The target was a DUF4367 domain-containing protein. Its binding site combined a strand surface rich in aromatic side chains with the neighbouring loops and helices.

Target sequence: MLNKLILLFLLSATCMTGQTKSNTKVETYTSRKKLYEIKYAPERWIRADTSDWDVEFHDQYNLVTAYFIEYDYFISDKKLKSTIEDEYKEFGKIKNLKIYKKKINDLTVNYFECELDYNDLLYKYQGFIYNGKGGSIQMQFGAQAEAIEQNKDIIDELSNGISIVK

Starting binder, an 89-residue helical miniprotein: RKKFFKSIFLNILAYKVAKEAEKLSYDEFKKFLGDLFKELFKRYGAGSPEATELVEEFKKELKDVPKDNEELTKIAVKFLKEFIKIIAQ

Predicted starting complex, target first:
């Protein structure tokens, strides 16, 4: 049913109604320092009313949670591993951490992927850190590992919604 | 402090709900949701007036929900989110 819900949603984009391809409404979040924007489809990504982060989104079924953080400092390449590990240490040791350069739109970012074994369930974190103007930014996604794979398209969509403000 | 607990727990429970919605008929899924909330309340909600009230509201809403596992899922996730807020405080 979840795969059919995702497929049905995508197939609805080929119908003649507004619930499909023509429903491409875009909302914009402007970051705290006004250096970045995140353009997102509110029908696919719901912005949380309150958050401990600069902004937080979830999909319509809360399978995937996305966070955005705007730092007042730069996270050097040598501190990336410890920064990511320290974020989740209270929940256990993260495993299989990979950090590598990747292109998201026109941004060259430090992309990361890792896993957390939470009460015998495999939880996955992935996202990126970008060292731009005024400090680092971080966008990240967390979900049960299978949900990450099943929702790859909307995760990529939100990631590609980030841009530098001109 | 507990900023990741709420999202991790919700994401995991929402995934379980979505997988059962795929497998079960409406009546079976509705029973599964009732059983799930009973178990969650027993484990985490006992002694909380707010959790007790929320579970009673969920039971009432289940009586009038459309026969559609997608709509049931949205309702269930809404109540899971509120339940987790209560028990994480």
């Amino acid at each position: 049913m979840l795969n059919k819900l995702i497929l049905l949603f995508l197939l609805s984009a080929t119908c003649m109604t507004g619930q499909t391809k023509s429903n491409t409404k875009v909302e914009t979040y402007t970051s705290r320092k006004k250096l970045y924007e995140i353009k997102y489809a509110p029908e696919r990504w719901i912005r949380a009313d309150t958050s401990d982060w600069d902004v937080e989104f979830h999909d319509q079924y809360n399978l995937v949670t996305a966070y955005f953080i705007e730092y007042d400092y730069f996270i050097s390449d040598k501190k990336l591993k410890s920064t990511i590990e320290d974020e989740y240490k209270e929940f256990g040791k993260i495993k299989n951490l990979k950090i590598y350069k990747k292109k998201i739109n026109d941004l060259t970012v430090n992309y990361f992927e890792c896993e957390l074994d939470y009460n015998d369930l495999l939880y996955k974190y992935q996202g990126f850190i970008y060292n731009g103007k005024g400090g680092s930014i971080q966008m990240q996604f967390g979900a049960q590992a299978e949900a990450i794979e099943q929702n790859k398209d909307i995760i990529d969509e939100l990631s590609n919604g980030i841009s530098i403000v001109k | 402090r507990k900023k990741f607990f709420k999202s991790i727990f919700l994401n995991i429970l929402a995934y379980k709900v979505a997988k059962e919605a795929e497998k079960l008929s409406y009546d079976e899924f509705k029973k599964f949701l009732g059983d799930l909330f009973k178990e969650l309340f027993k484990r985490y909600g006992a002694g909380s007036p707010e959790a007790t009230e929320l579970v009673e509201e969920f039971k009432k809403e289940l009586k009038d929900v459309p026969k559609d596992n997608e709509e049931l899922t949205k309702i269930a996730v809404k109540f899971l989110k509120e339940f987790i807020k209560i028990i994480a405080q």

All structures and binding effects described here were inferred by computation, and none was observed experimentally. Each round applied swaps to the reference, the best design up to that point. Swapped residues belong to the binder, and their contact partners to the target.

Round 1 made F5E, S7N and I8M in helix 1. F5 had rested on target F91, S7 had hydrogen-bonded to Y67, and I8 had sat among F91, Y118, Y123 and Y125. Together the swaps boosted predicted binding, and the variant became the reference. N7 added a hydrogen bond to E56, M8 lay against F91, L116 and Y123, and E5 still touched F91. The amide's extra bond and methionine's flexible reach may both have helped.

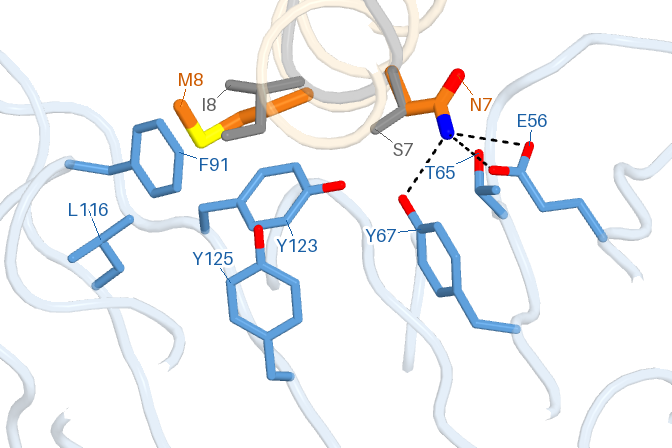
I8M and S7N near target E56, Y67, F91 and Y123, with old side chains gray, new ones orange and target residues blue. Only one of the repeated predictions is pictured each time, with dashes for its possible hydrogen bonds; the description keeps to bonds found in a majority of the models.

Round 2 tested R1K, N11T and A18Y. Binder R1 and A18 had only grazed the target, whereas N11 had hydrogen-bonded to T65, Y123 and the N62 backbone. The variant was predicted to engage the target far less strongly than the reference. T11 kept only the Y123 bond, probably being too short to span the network, and Y18's contacts with Y61 and L63 did not compensate.

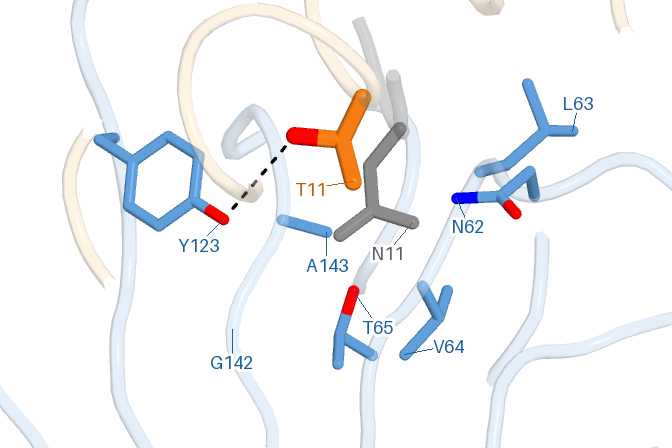
N11T beside target N62, T65 and Y123.

Round 3 paired M8Y with E70Y. M8 had contacted target F91, L116 and Y123, while E70, in helix 4, had hydrogen-bonded to Y61. The computed verdict was strongly destabilizing for binding. No reliable pose emerged, so crowding by a rigid ring at position 8 remained a conjecture.

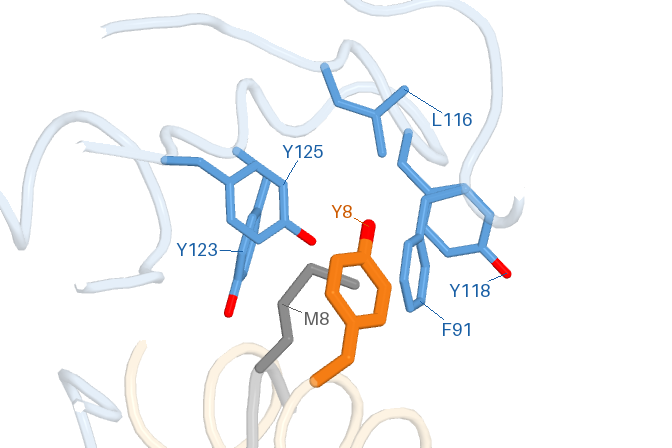
M8Y among target F91, L116, Y118, Y123 and Y125.

Round 4 introduced L10K, K23P and E70P. L10 had leaned on target N62, K23 had lacked a lasting partner, and E70 had bonded to Y61. These changes severely impaired predicted binding. The binder could not be placed with confidence, perhaps because proline, lacking a backbone NH, disturbed its helices.

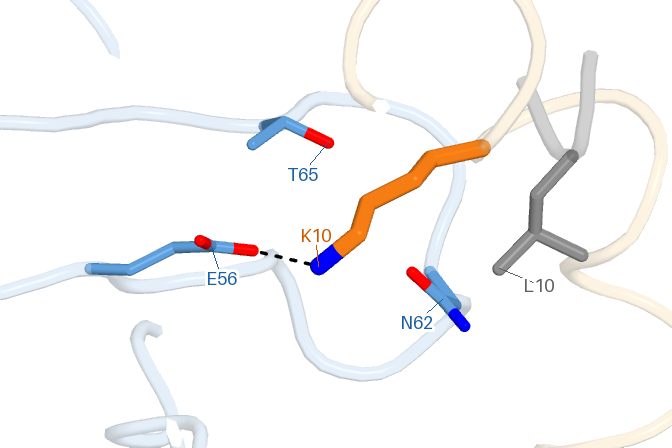
L10K near target E56, N62 and T65.

Round 5 made R1S and K3R. R1 had brushed target D52 and F91, and K3 had formed a salt bridge with E56. The variant was modelled to bind more strongly and replaced the reference. S1 made a backbone hydrogen bond to E90, while R3 kept the salt bridge and settled against T50 and E56. Arginine's broad charged group plausibly suited this acidic edge, although neither swap was tested alone.

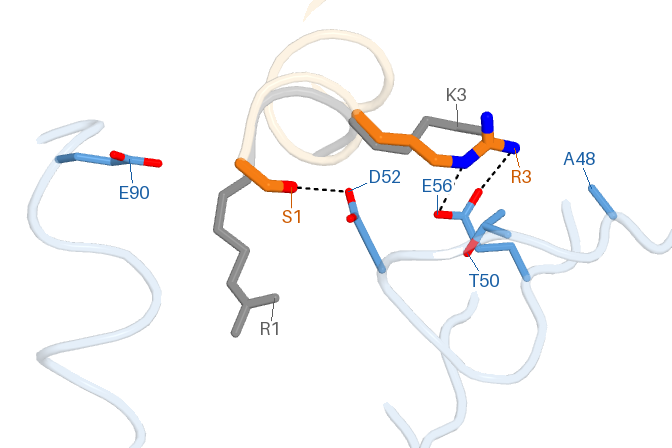
K3R and R1S with target T50, D52, E56 and E90.

Round 6 combined R3S, Y15S and K74V. R3 had paired with target E56, Y15 had covered L121 and Q144 and bonded to E146, and K74 had touched Y61. The combination was predicted to destabilize binding. In a shifted pose, S3 hydrogen-bonded to D52 and E56, S15 reached only Q144, and V74 stayed on Y61. Losing both a salt bridge and an aromatic surface was the likely cost.

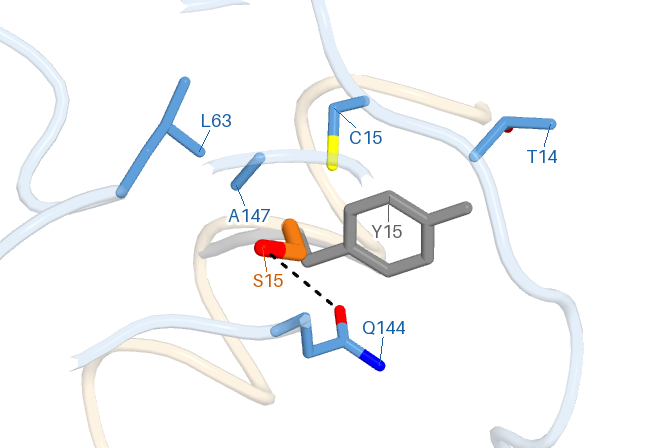
Y15S near target L63, Q144 and A147.

Round 7 tried R3H, N11E and K81E. The old residues had supplied, respectively, the salt bridge to target E56, the bonds to N62, T65 and Y123, and a bond to H58. Swapped into the reference, they impaired predicted binding. The pose moved, with H3 merely hydrogen-bonding to E56, E11 losing N62, and E81 retaining H58. Histidine is mostly uncharged, and glutamate cannot normally donate a hydrogen bond to a backbone carbonyl, which may explain the decline.

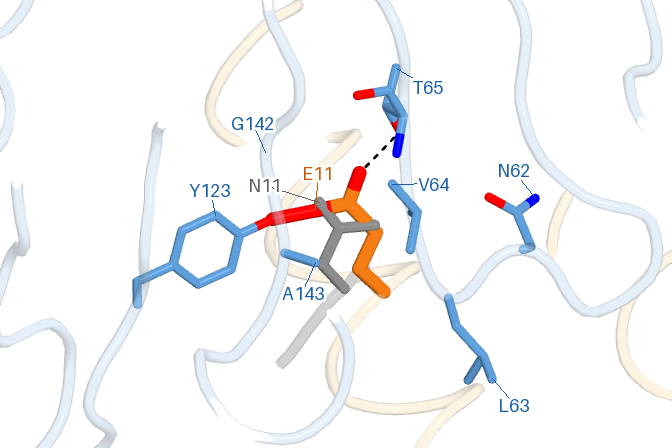
N11E beside target N62, T65 and Y123.

Round 8 made M8V, K19R and E70L. M8 had by then contacted target F91, L116, Y118, Y123 and Y125, K19 had paired with E146, and E70 had bonded to Y61. The variant was expected to bind about as strongly as the reference, which was retained. V8 touched only Y118 and Y123, R19 had no stable partner, and L70 lay on Y61 without bonding. The contacts did not explain why these losses were tolerated.

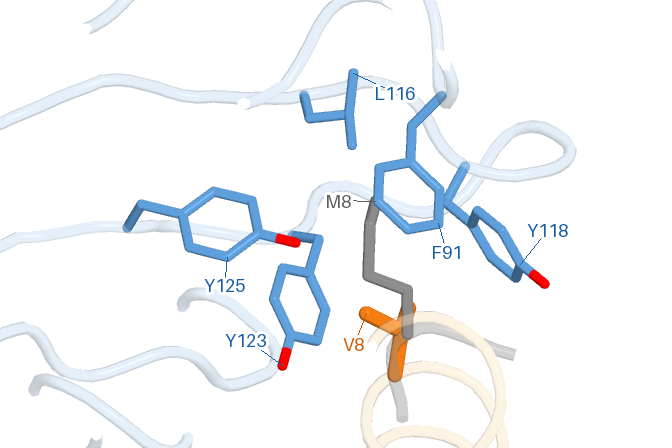
M8V among target F91, L116, Y118, Y123 and Y125.

Round 9 tested F4E and K16N. F4 had nestled among target Y67, Y88, F91 and Y125, and K16 had touched L121. The computed effect on binding was destabilizing. The binder shifted, N16 met target F9, and E4 lost Y88 and Y125 while approaching E87. A carboxylate was probably ill suited to an aromatic pocket bordered by another acid.

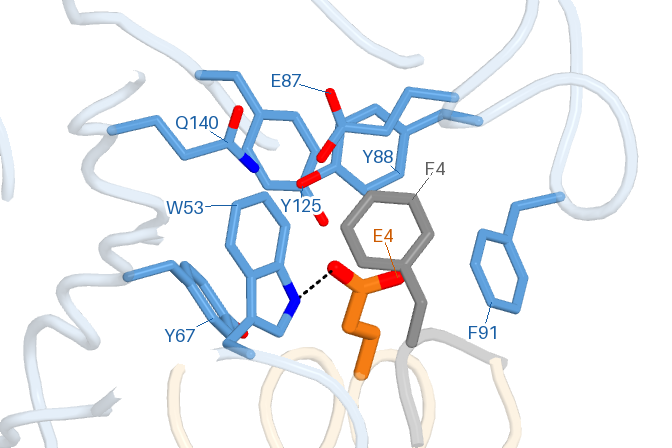
F4E with target Y67, E87, Y88, F91 and Y125.

Round 10 combined R3S, F9Y and L10F. R3 had paired with target E56, binder F9 had skimmed Y118 and N119, and L10 had rested on N62. The changes weakened predicted binding. In an altered pose, S3 again offered only hydrogen bonds, and both new rings made marginal contact. The missing salt bridge was a plausible cause, shared with rounds 6 and 7.

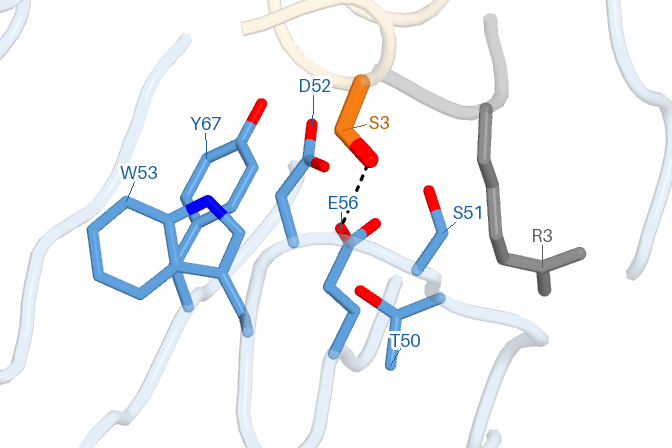
R3S near target T50, D52 and E56.

Round 11 made E5K and K74F, at positions that had touched target F91 and Y61, respectively. The variant was predicted to engage the target about as well as the reference, which stayed in place. K5 remained on F91, and F74 contacted Q60 and Y61. Neither position appeared to depend on a particular charge.

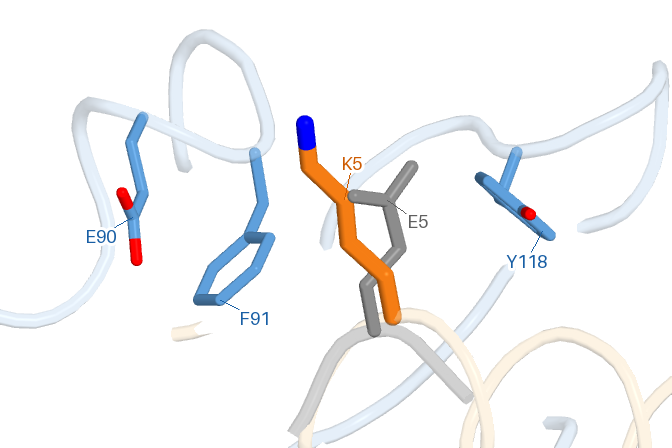
E5K near target E90, F91 and Y118.

Round 12 introduced I12V, A14P and E70R. I12 had fitted against target Y118, L121, Y123 and Q144, A14 had grazed the Y61–L63 loop, and E70 had bonded to Y61. The prediction was a large destabilization of binding. No dependable pose was obtained. A proline within the main binding helix was the likeliest culprit, though it was not isolated.

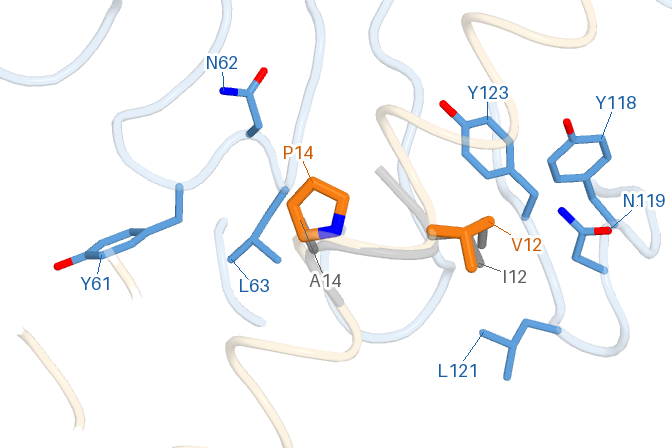
I12V and A14P near target Y61, N62, L63, Y118, L121 and Y123.

Round 13 paired N7Q with K74R. N7 had hydrogen-bonded to target E56 and Y67, and K74 had lain against Y61. The pair sharply reduced predicted binding. R74 kept its contact, but Q7 exchanged both bonds for one to T65. The extra methylene probably carried the amide out of register.

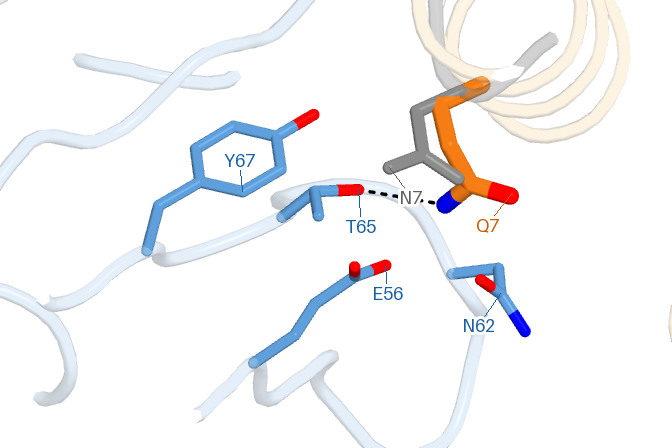
N7Q with target E56, T65 and Y67.

Round 14 made N7Q with E70D, replacing the residues bonded to target E56 and Y67 and to Y61. This variant was modelled to bind less strongly than the reference. The pose shifted and D70 preserved the Y61 bond, while Q7 again bonded only to T65. The recurrence suggested that side-chain length mattered at position 7.

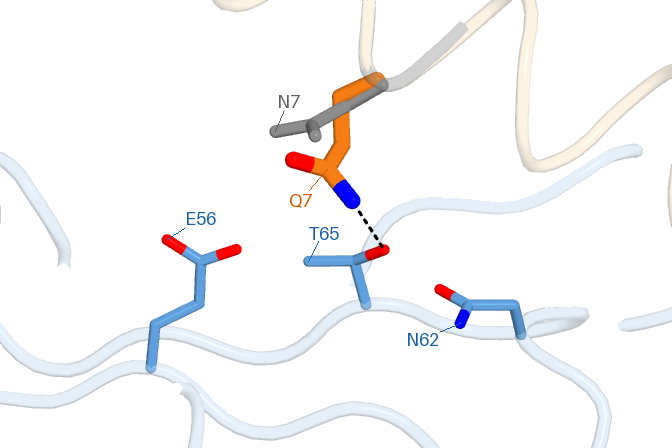
N7Q near target E56, N62 and T65.

Round 15 tested F9W, I12A and E70H. Binder F9 had scarcely met the target, I12 had contacted Y118, L121, Y123 and Q144, and E70 had bonded to Y61. The set was computed to destabilize binding. With the binder repositioned, W9 reached L2, N3 and Y118, and H70 kept the Y61 bond, but A12 touched only L121. The added peripheral contacts apparently could not replace the lost central packing.

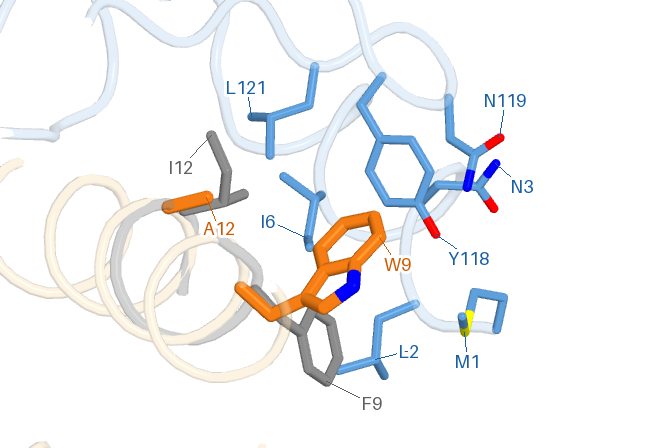
I12A and F9W with target L2, N3, Y118 and L121.

Round 16 made F4M, E70D and V77G. F4 had occupied the pocket of target Y67, Y88, F91 and Y125, E70 had bonded to Y61, and V77 had touched Y61 and N62. These swaps boosted predicted binding and were carried forward. M4 kept all four aromatic partners and added W53, D70 retained Y61, and the G77 backbone hydrogen-bonded to N62. Binder K74 also gained a bond to Q60, while K81 lost its bond to H58. Methionine's flexibility and a closer approach of helix 4 were plausible, inseparable contributors.

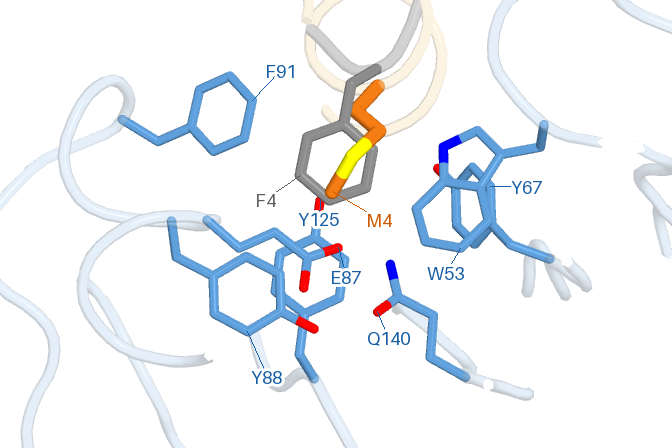
F4M among target W53, Y67, Y88, F91 and Y125.

The round 16 variant was the best overall, carrying R1S, K3R, F4M, F5E, S7N, I8M, E70D and V77G. Its modelled interface was confident, and its predicted binding was far better than that of the starting binder.

Final binder: SKRMEKNMFLNILAYKVAKEAEKLSYDEFKKFLGDLFKELFKRYGAGSPEATELVEEFKKELKDVPKDNDELTKIAGKFLKEFIKIIAQ

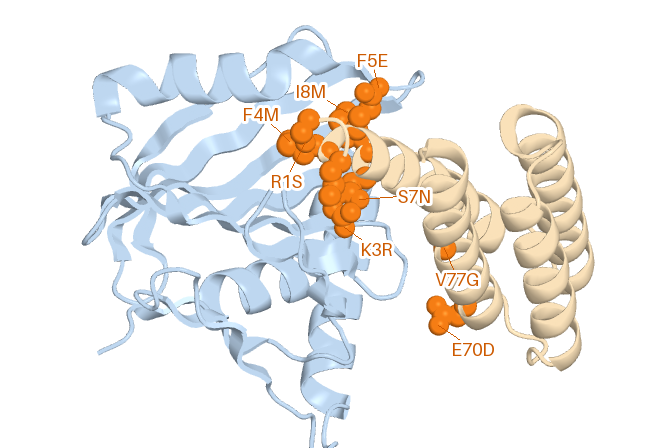
The final complex, with the target pale blue, the binder pale orange and side chains differing from the start as orange spheres.

Although swaps were always tested in groups, the predictions favored a consistent pattern along binder helix 1. Hydrophobic side chains at positions 4, 8 and 12, best represented by methionine, methionine and isoleucine, covered the target's aromatic surface. Asparagine at 7 matched target E56 and Y67, and asparagine at 11 matched N62, T65 and Y123. Arginine at 3 paired with target E56, and tyrosine at 15 spanned L121, Q144 and E146. Helix 4 added contacts to the target's Q60–N62 loop, accommodating aspartate at 70 and glycine at 77, while binder positions 5 and 74 were permissive. The predictions disfavored variants with helical prolines, an acid at 4, tyrosine at 8, small residues at 12 or 15, no positive charge at 3, glutamine at 7, or threonine or glutamate at 11.